# Changing a nanobody's loops against ALG13

The target was ALG13, a UDP-N-acetylglucosamine transferase subunit from Hymenoptera (possibly a single domain of it): MTLIKKKIFVTVGTTKFDELIKTVLSSEVLEILSSKGYNEIILQIGKTLFIPNCTPRYGFVNIEYFNLNANITKYIENTDLIISHAGAGSILDASENKKDLIVVANQSLMDNHQLELAEELYKNKHLYYCTCETLLNTIQTMNFAELKPFVNYKSKHIAKLIDKIMGFSF

The starting binder was a 118-residue nanobody: EVQLVESGGGLVQPGRSLTLSCAASGFRVGLYPMGWYRQAPGKQRELVAAIFQFDPTYADSVKGRFTISRDNAKNSIYLQMNSLRPEDTALYYCARILRYGGEETAVWGQGTQVTVSS

Predicted complex (target, then binder):
Amino acid sequence: MTLIKKKIFVTVGTTKFDELIKTVLSSEVLEILSSKGYNEIILQIGKTLFIPNCTPRYGFVNIEYFNLNANITKYIENTDLIISHAGAGSILDASENKKDLIVVANQSLMDNHQLELAEELYKNKHLYYCTCETLLNTIQTMNFAELKPFVNYKSKHIAKLIDKIMGFSF
Amino acid sequence: EVQLVESGGGLVQPGRSLTLSCAASGFRVGLYPMGWYRQAPGKQRELVAAIFQFDPTYADSVKGRFTISRDNAKNSIYLQMNSLRPEDTALYYCARILRYGGEETAVWGQGTQVTVSS
């Protein structure tokens, strides 16, 4: 049976989160993603000197990366699954484009306000939320058909939380 | 510095209910697979219930009687045990379960005793 091939965008924004990049590119994660029909991955690796191995492997015919880009919207629009750090901008862009979204917390960061957004959206079944240590488990069991679409205007609580994170006062 | 502290065990009569609590520190319970295990004297430790993401799982022997839940604000998990039977008598452990590199590891609490007896 021939499956429709799907694409993945991984982003850490402008931060350094090499652990996520290495975890996603591990043999175990690439193999399970390939078994679910993904064969292309593009990674925004942020401000880092780490250079990922982009040799096609484990069913992926295209692995590529970039560090920074002022306009990541085209990558979000052109892929099927977003694996993102817990940055509010990335989360909102993926949600507004109605993309399948996994948010991966970087527990070494001290800014808990961005984690609050991910936690609230996860509580309401809009995305999957995990750590690098549990990313494989999350991919193994995920079912995006059981998640609810996020529509920002329907929740005043989430809207206030977004304003708090983005620096808006009420 | 990861710690799990169970509480809520005790002596109860058959048919009654009990709620176990597990307070976690050093990590967020919502981000990890968490579970309750039990060990009766002379028996192997067995899974009772587990929770990760949206789908709790249960041992067949407790389905319909026990409910695992999670409160992220209190960084805690709970086990509601209804319709208790003498065979539920055991030392109950909270665990954080991590599958990593093909191996499964767990962080355990000290356990809380549940005794179901007339």

The site centred on the target's Y128–C130 strand, flanked by helical residues E119, Y122, N137 and T138 and a loop carrying T131, E133 and T134. Numbering runs sequentially along each chain, with no antibody scheme. All structures and binding effects here came from computation rather than experiment.

Each design was built on the working design, meaning the best one so far. Changes always refer to the binder, and the residues they contact belong to the target.

## CDR2 and the neighbouring loops

F54I replaced a CDR2 phenylalanine that lay against target Y122, K125, Y128 and L147. The change left the binder's predicted hold looser than that of the starting design. No reliable pose emerged, but isoleucine probably could not cover those tyrosines as a broad, flat ring did.

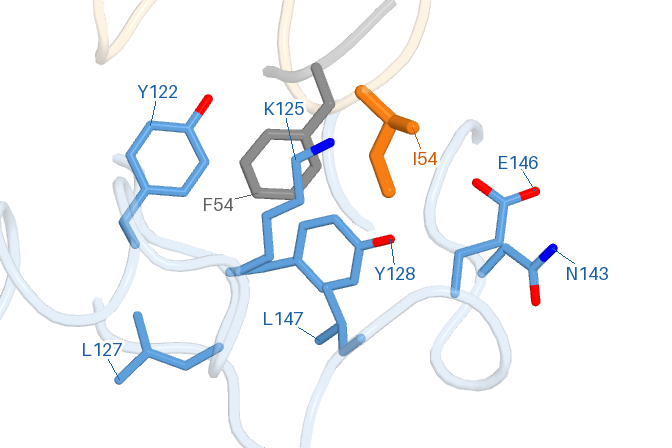
F54I near target Y122, K125, Y128 and L147, with the old side chain in gray, the new one in orange and target residues in blue. Throughout, dashed lines are the polar contacts of just the one model drawn; the text counts only contacts that most of the models share.

F52Q/Y100W changed a CDR2 ring resting on target T134 and N137, plus a CDR3 tyrosine that grazed E133. For this variant, computed affinity declined. Its placement was uncertain, and although losing the F52 ring may have cost packing, the bulkier tryptophan could also have been responsible.

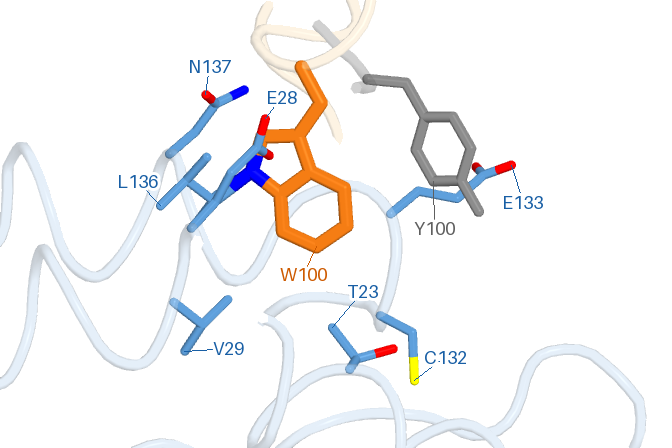
Y100W beside target E28, E133, L136 and N137.

Q53V removed a glutamine that hydrogen-bonded to target Y122, T138 and the Y129 backbone while leaning on Y122 and Y128. For predicted binding, it was strongly detrimental. There was no trustworthy pose to inspect, but valine is shorter and its side chain cannot hydrogen-bond, so the polar network was probably lost.

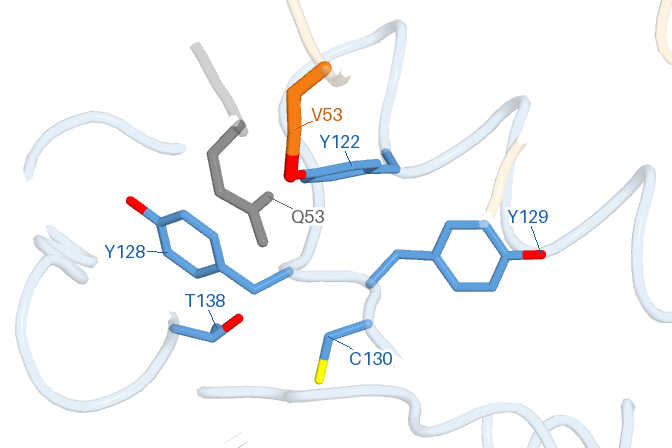
Q53V among target Y122, Y128, Y129 and T138.

Y32R/L98K introduced positive charges near target E133. In CDR1, Y32 had hydrogen-bonded to Q107 and E133 and lain along T131, E133 and T134, while L98 in CDR3 touched E133. The pair left the modelled grip far looser, with no well-defined complex. A nearby acid was apparently not enough to make flexible, basic side chains good substitutes.

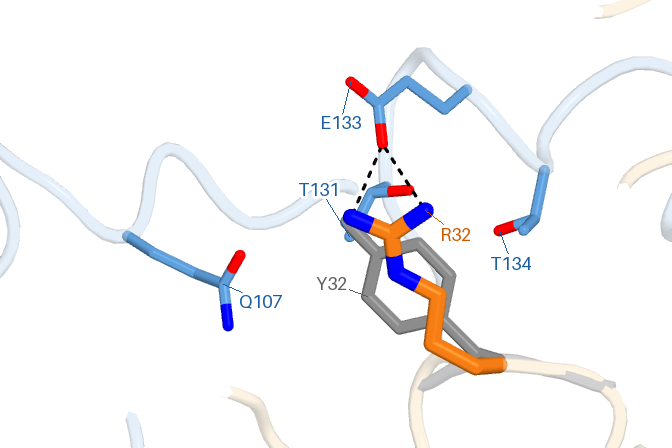
Y32R facing target Q107, T131, E133 and T134.

Y32Q/Q53I altered both the tyrosine on the target's E133 loop and the glutamine bonded to Y122, Y129 and T138. Predicted affinity fell sharply. The geometry was unresolved, though isoleucine presumably shared valine's inability to replace the amide's bonds. The contribution of Y32Q could not be separated out.

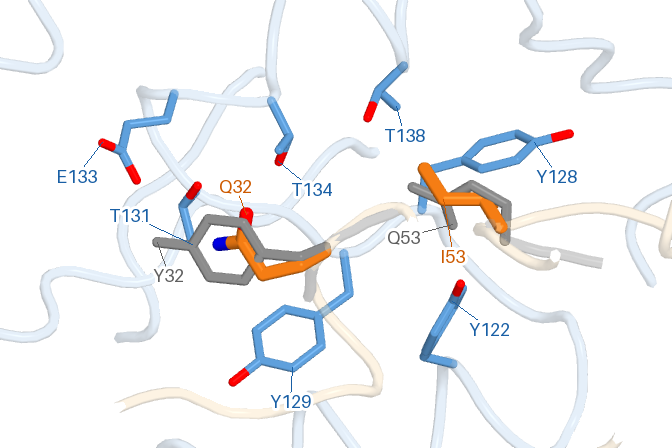
Y32Q/Q53I laid onto the earlier design's pose, near target Y122, Y129, E133 and T138.

F54Q put a polar side chain in place of the ring contacting target Y122, K125, Y128 and L147. This was detrimental to computed binding, and the variant could not be placed with confidence. Since hydrophobic isoleucine had also fallen short, the ring's size and shape probably mattered as well as its nonpolar character.

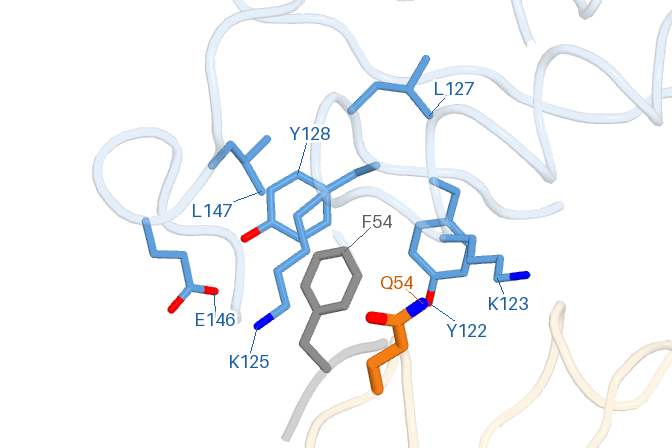
F54Q superimposed on the earlier design's pose, with target Y122, K125, Y128 and L147.

## Along the central strand and the E133 loop

Y32T, made alone, shortened the residue that reached target Q107 and E133 and covered T131 and T134. It left the predicted hold much weaker. No dependable structure resulted, but threonine's hydroxyl sits close to the backbone, so it probably supplied neither tyrosine's reach nor its packing surface.

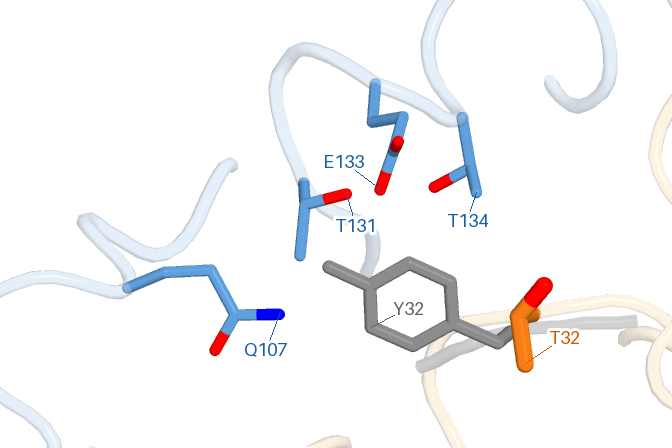
Y32T with target Q107, T131, E133 and T134.

G30F/F52V added a ring at a CDR1 glycine that only brushed target Y122 and removed the ring lying on T134 and N137. Modelled affinity dropped, and the binding mode was unclear. Phenylalanine may have crowded position 30, valine may have underfilled position 52, or both.

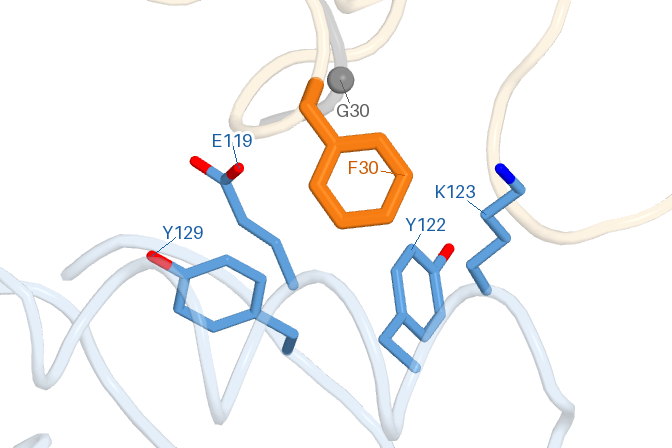
G30F near target E119, Y122, K123 and Y129.

F52H/A106I swapped the ring on target T134 and N137 for a smaller, more polar one and enlarged a CDR3 alanine that had no consistent target contact. The combination was unfavourable for predicted binding and gave no convincing pose. Histidine was the likelier cause given its location, although I106 could have acted indirectly through the loop's shape.

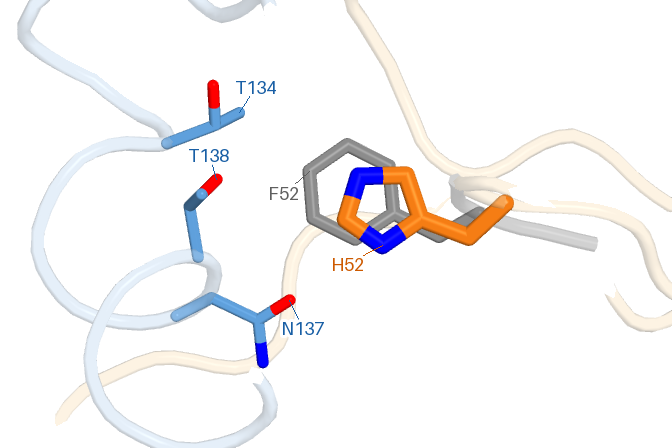
F52H next to target T134, N137 and T138.

F52S/Q53I changed adjacent CDR2 residues, one packed against target T134 and N137 and the other bonded to Y122, Y129 and T138. Together they left the computed hold far looser. New contacts could not be assigned, but every design lacking Q53 had suffered a large loss, which pointed to the missing glutamine.

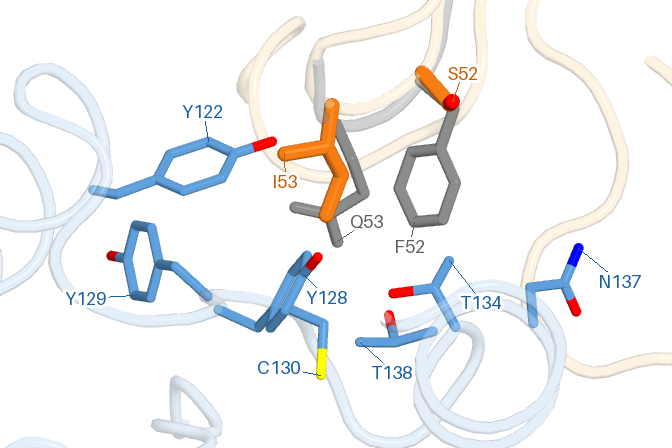
F52S/Q53I laid onto the earlier design's pose, beside target Y122, Y129, T134, N137 and T138.

L31Y/L98R replaced a CDR1 leucine lying across target Y129, C130 and T131, along with the CDR3 leucine against E133. For this variant, expected affinity declined steeply. Without a credible pose, the cause stayed open: the tyrosine hydroxyl might have been hard to bury, or position 98 might have tolerated charge poorly.

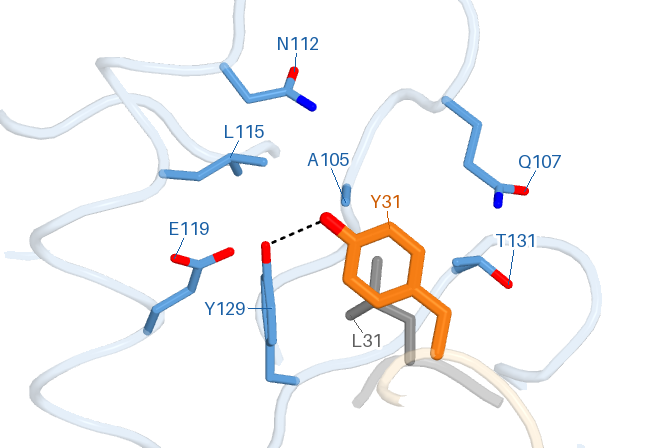
L31Y among target A105, Q107, Y129 and T131.

Y32T/L98Y removed the ring bonded to target Q107 and E133 and added one in place of the leucine touching E133. It was severely detrimental to modelled binding, and no settled arrangement appeared. Y32T alone had been very costly, and a tyrosine at 98 evidently did not rescue it. The starting sequence was still the working design.

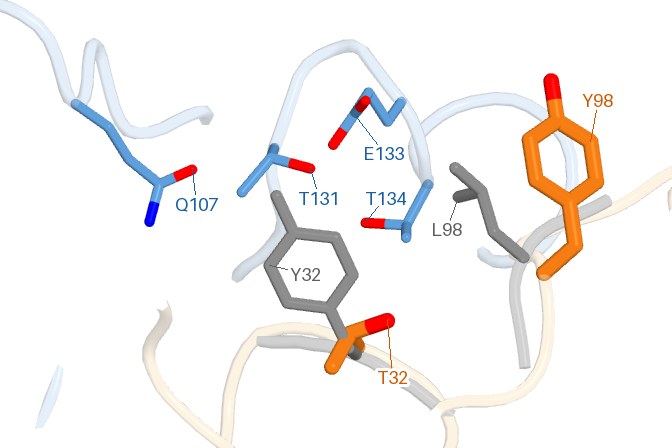
Y32T/L98Y overlaid on the earlier design's pose, with target Q107, T131, E133 and T134.

## CDR1 and the surface around Y122 and Y129

G30L/Y100R changed two residues with only glancing contacts, G30 with target Y122 and Y100 with E133. The pair left the predicted hold tighter and became the working design. L30 now packed against E119, Y122 and Y129, whereas R100 still hardly reached E133. Nearby, binder Q53 gained a hydrogen bond to T141 and lost bonds to Y122 and the Y129 backbone. Leucine filling the space left by glycine was the plausible explanation, though neither change was tested alone.

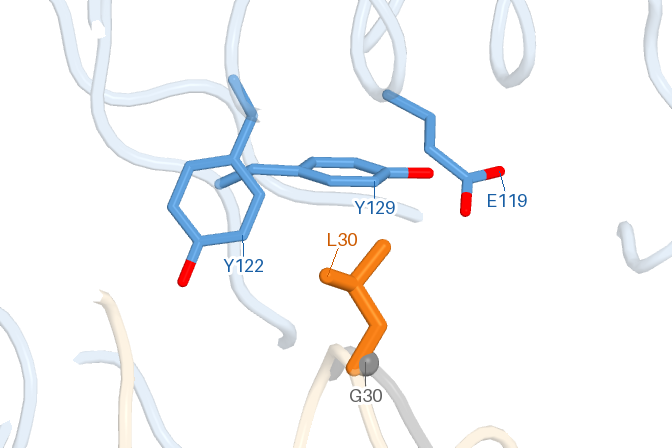
G30L with target E119, Y122 and Y129.

L31F enlarged the leucine that covered target Y129, C130 and T131 and bonded through its backbone to T134. Computed affinity improved, and the change was carried forward. F31 kept those contacts and also reached A105. Binder F52 picked up packing on T138, while Q53 gave up T141 and recovered its bonds to Y122 and the Y129 backbone. The ring probably filled this patch more completely, which suggested that an aromatic at 31 had not in itself been the trouble with L31Y/L98R.

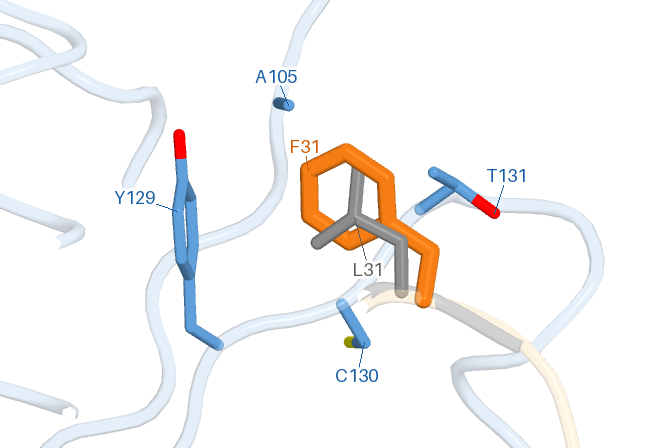
L31F against target A105, Y129, C130 and T131.

## Across the CDR1, CDR2 and CDR3 contacts

F54P put proline where the CDR2 ring met target Y122, K125, Y128 and L147. For predicted binding, it was highly detrimental relative to the working design. The complex could not be modelled reliably, but proline probably both sacrificed the aromatic packing and constrained the loop's backbone.

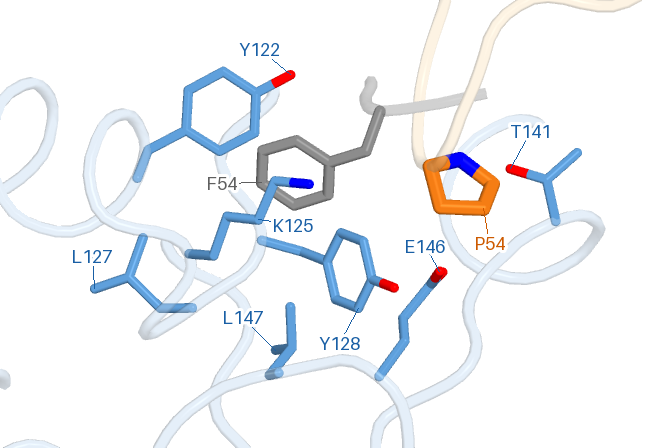
F54P near target Y122, K125, Y128 and L147.

L30I/G101R exchanged the leucine on target E119, Y122 and Y129 for its isomer and replaced a CDR3 glycine whose backbone bonded to E28. This left the modelled hold about as it was, so the working design was retained. I30 touched the same residues as leucine, while R101 hydrogen-bonded to S27 and packed against E28, forming a salt bridge with it. Those added contacts brought no evident net gain, perhaps because ordering and desolvating an arginine offset them.

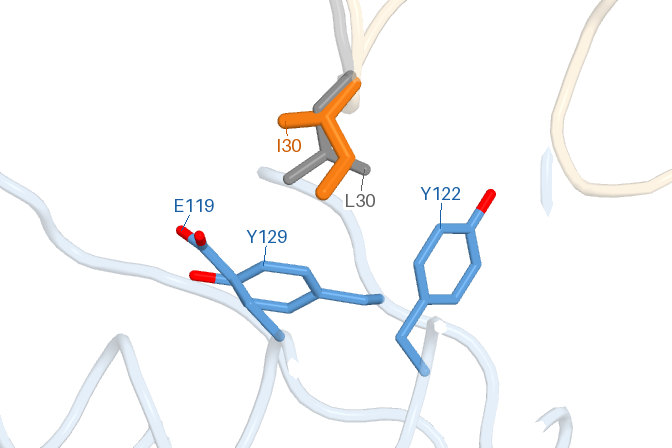
L30I beside target E119, Y122 and Y129.

F31L/G102D restored leucine where the ring spanned target A105 and Y129–T131, and placed an acid at a glycine that skimmed E28. Predicted affinity declined. L31 no longer reached A105, and D102 made no lasting target contact. The binder also lost L30's packing on Y129, Q53's bond to the Y129 backbone and a bond from framework R70 to Y122. This fitted the earlier benefit of F31, although aspartate near an acidic target residue may have contributed.

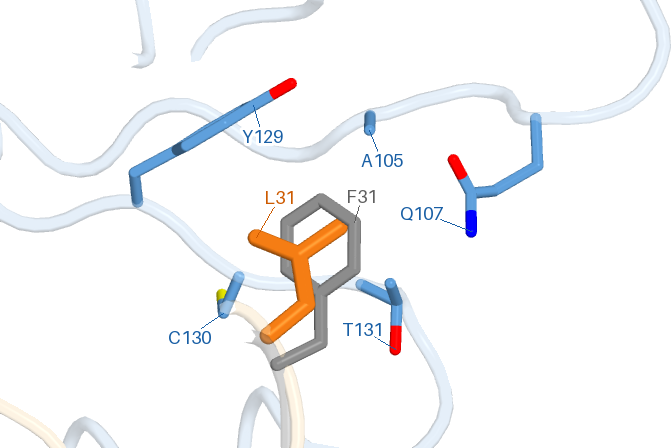
F31L with target A105, Y129, C130 and T131.

## The whole interface

The best design overall carried G30L/L31F/Y100R: EVQLVESGGGLVQPGRSLTLSCAASGFRVLFYPMGWYRQAPGKQRELVAAIFQFDPTYADSVKGRFTISRDNAKNSIYLQMNSLRPEDTALYYCARILRRGGEETAVWGQGTQVTVSS

Its predicted binding was far better than that of the starting design, and its interface was modelled with moderate confidence.

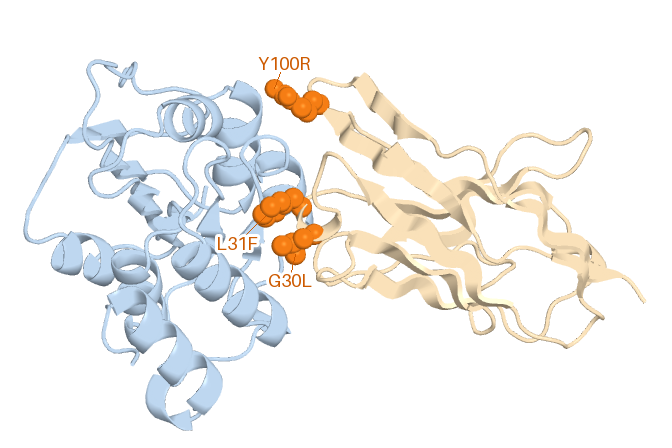
The final complex, with the target in pale blue, the binder in pale orange and side chains that differ from the start as orange spheres.

The predictions favoured a binder that gripped this site mainly through CDR1 and CDR2. In CDR1, that meant an aliphatic residue at 30 (leucine, with isoleucine apparently comparable) against target E119, Y122 and Y129, phenylalanine at 31 reaching from the strand to A105, and tyrosine at 32 bonding to E133. Binder R28 formed a salt bridge with E119 but was never varied. In CDR2, they favoured glutamine at 53 for its hydrogen bonds and phenylalanine at 54 against Y122 and Y128. Phenylalanine at 52 and leucine at 98 in CDR3 also looked worth keeping, though both were only changed alongside other positions.

The predictions argued most strongly against shortening Y32, replacing Q53 with a branched hydrophobic residue, or putting proline at 54. They also gave little support to adding positive charge simply because a target acid lay nearby. What they favoured was fuller hydrophobic packing around target Y129, with the binder's Y32 and Q53 left in place.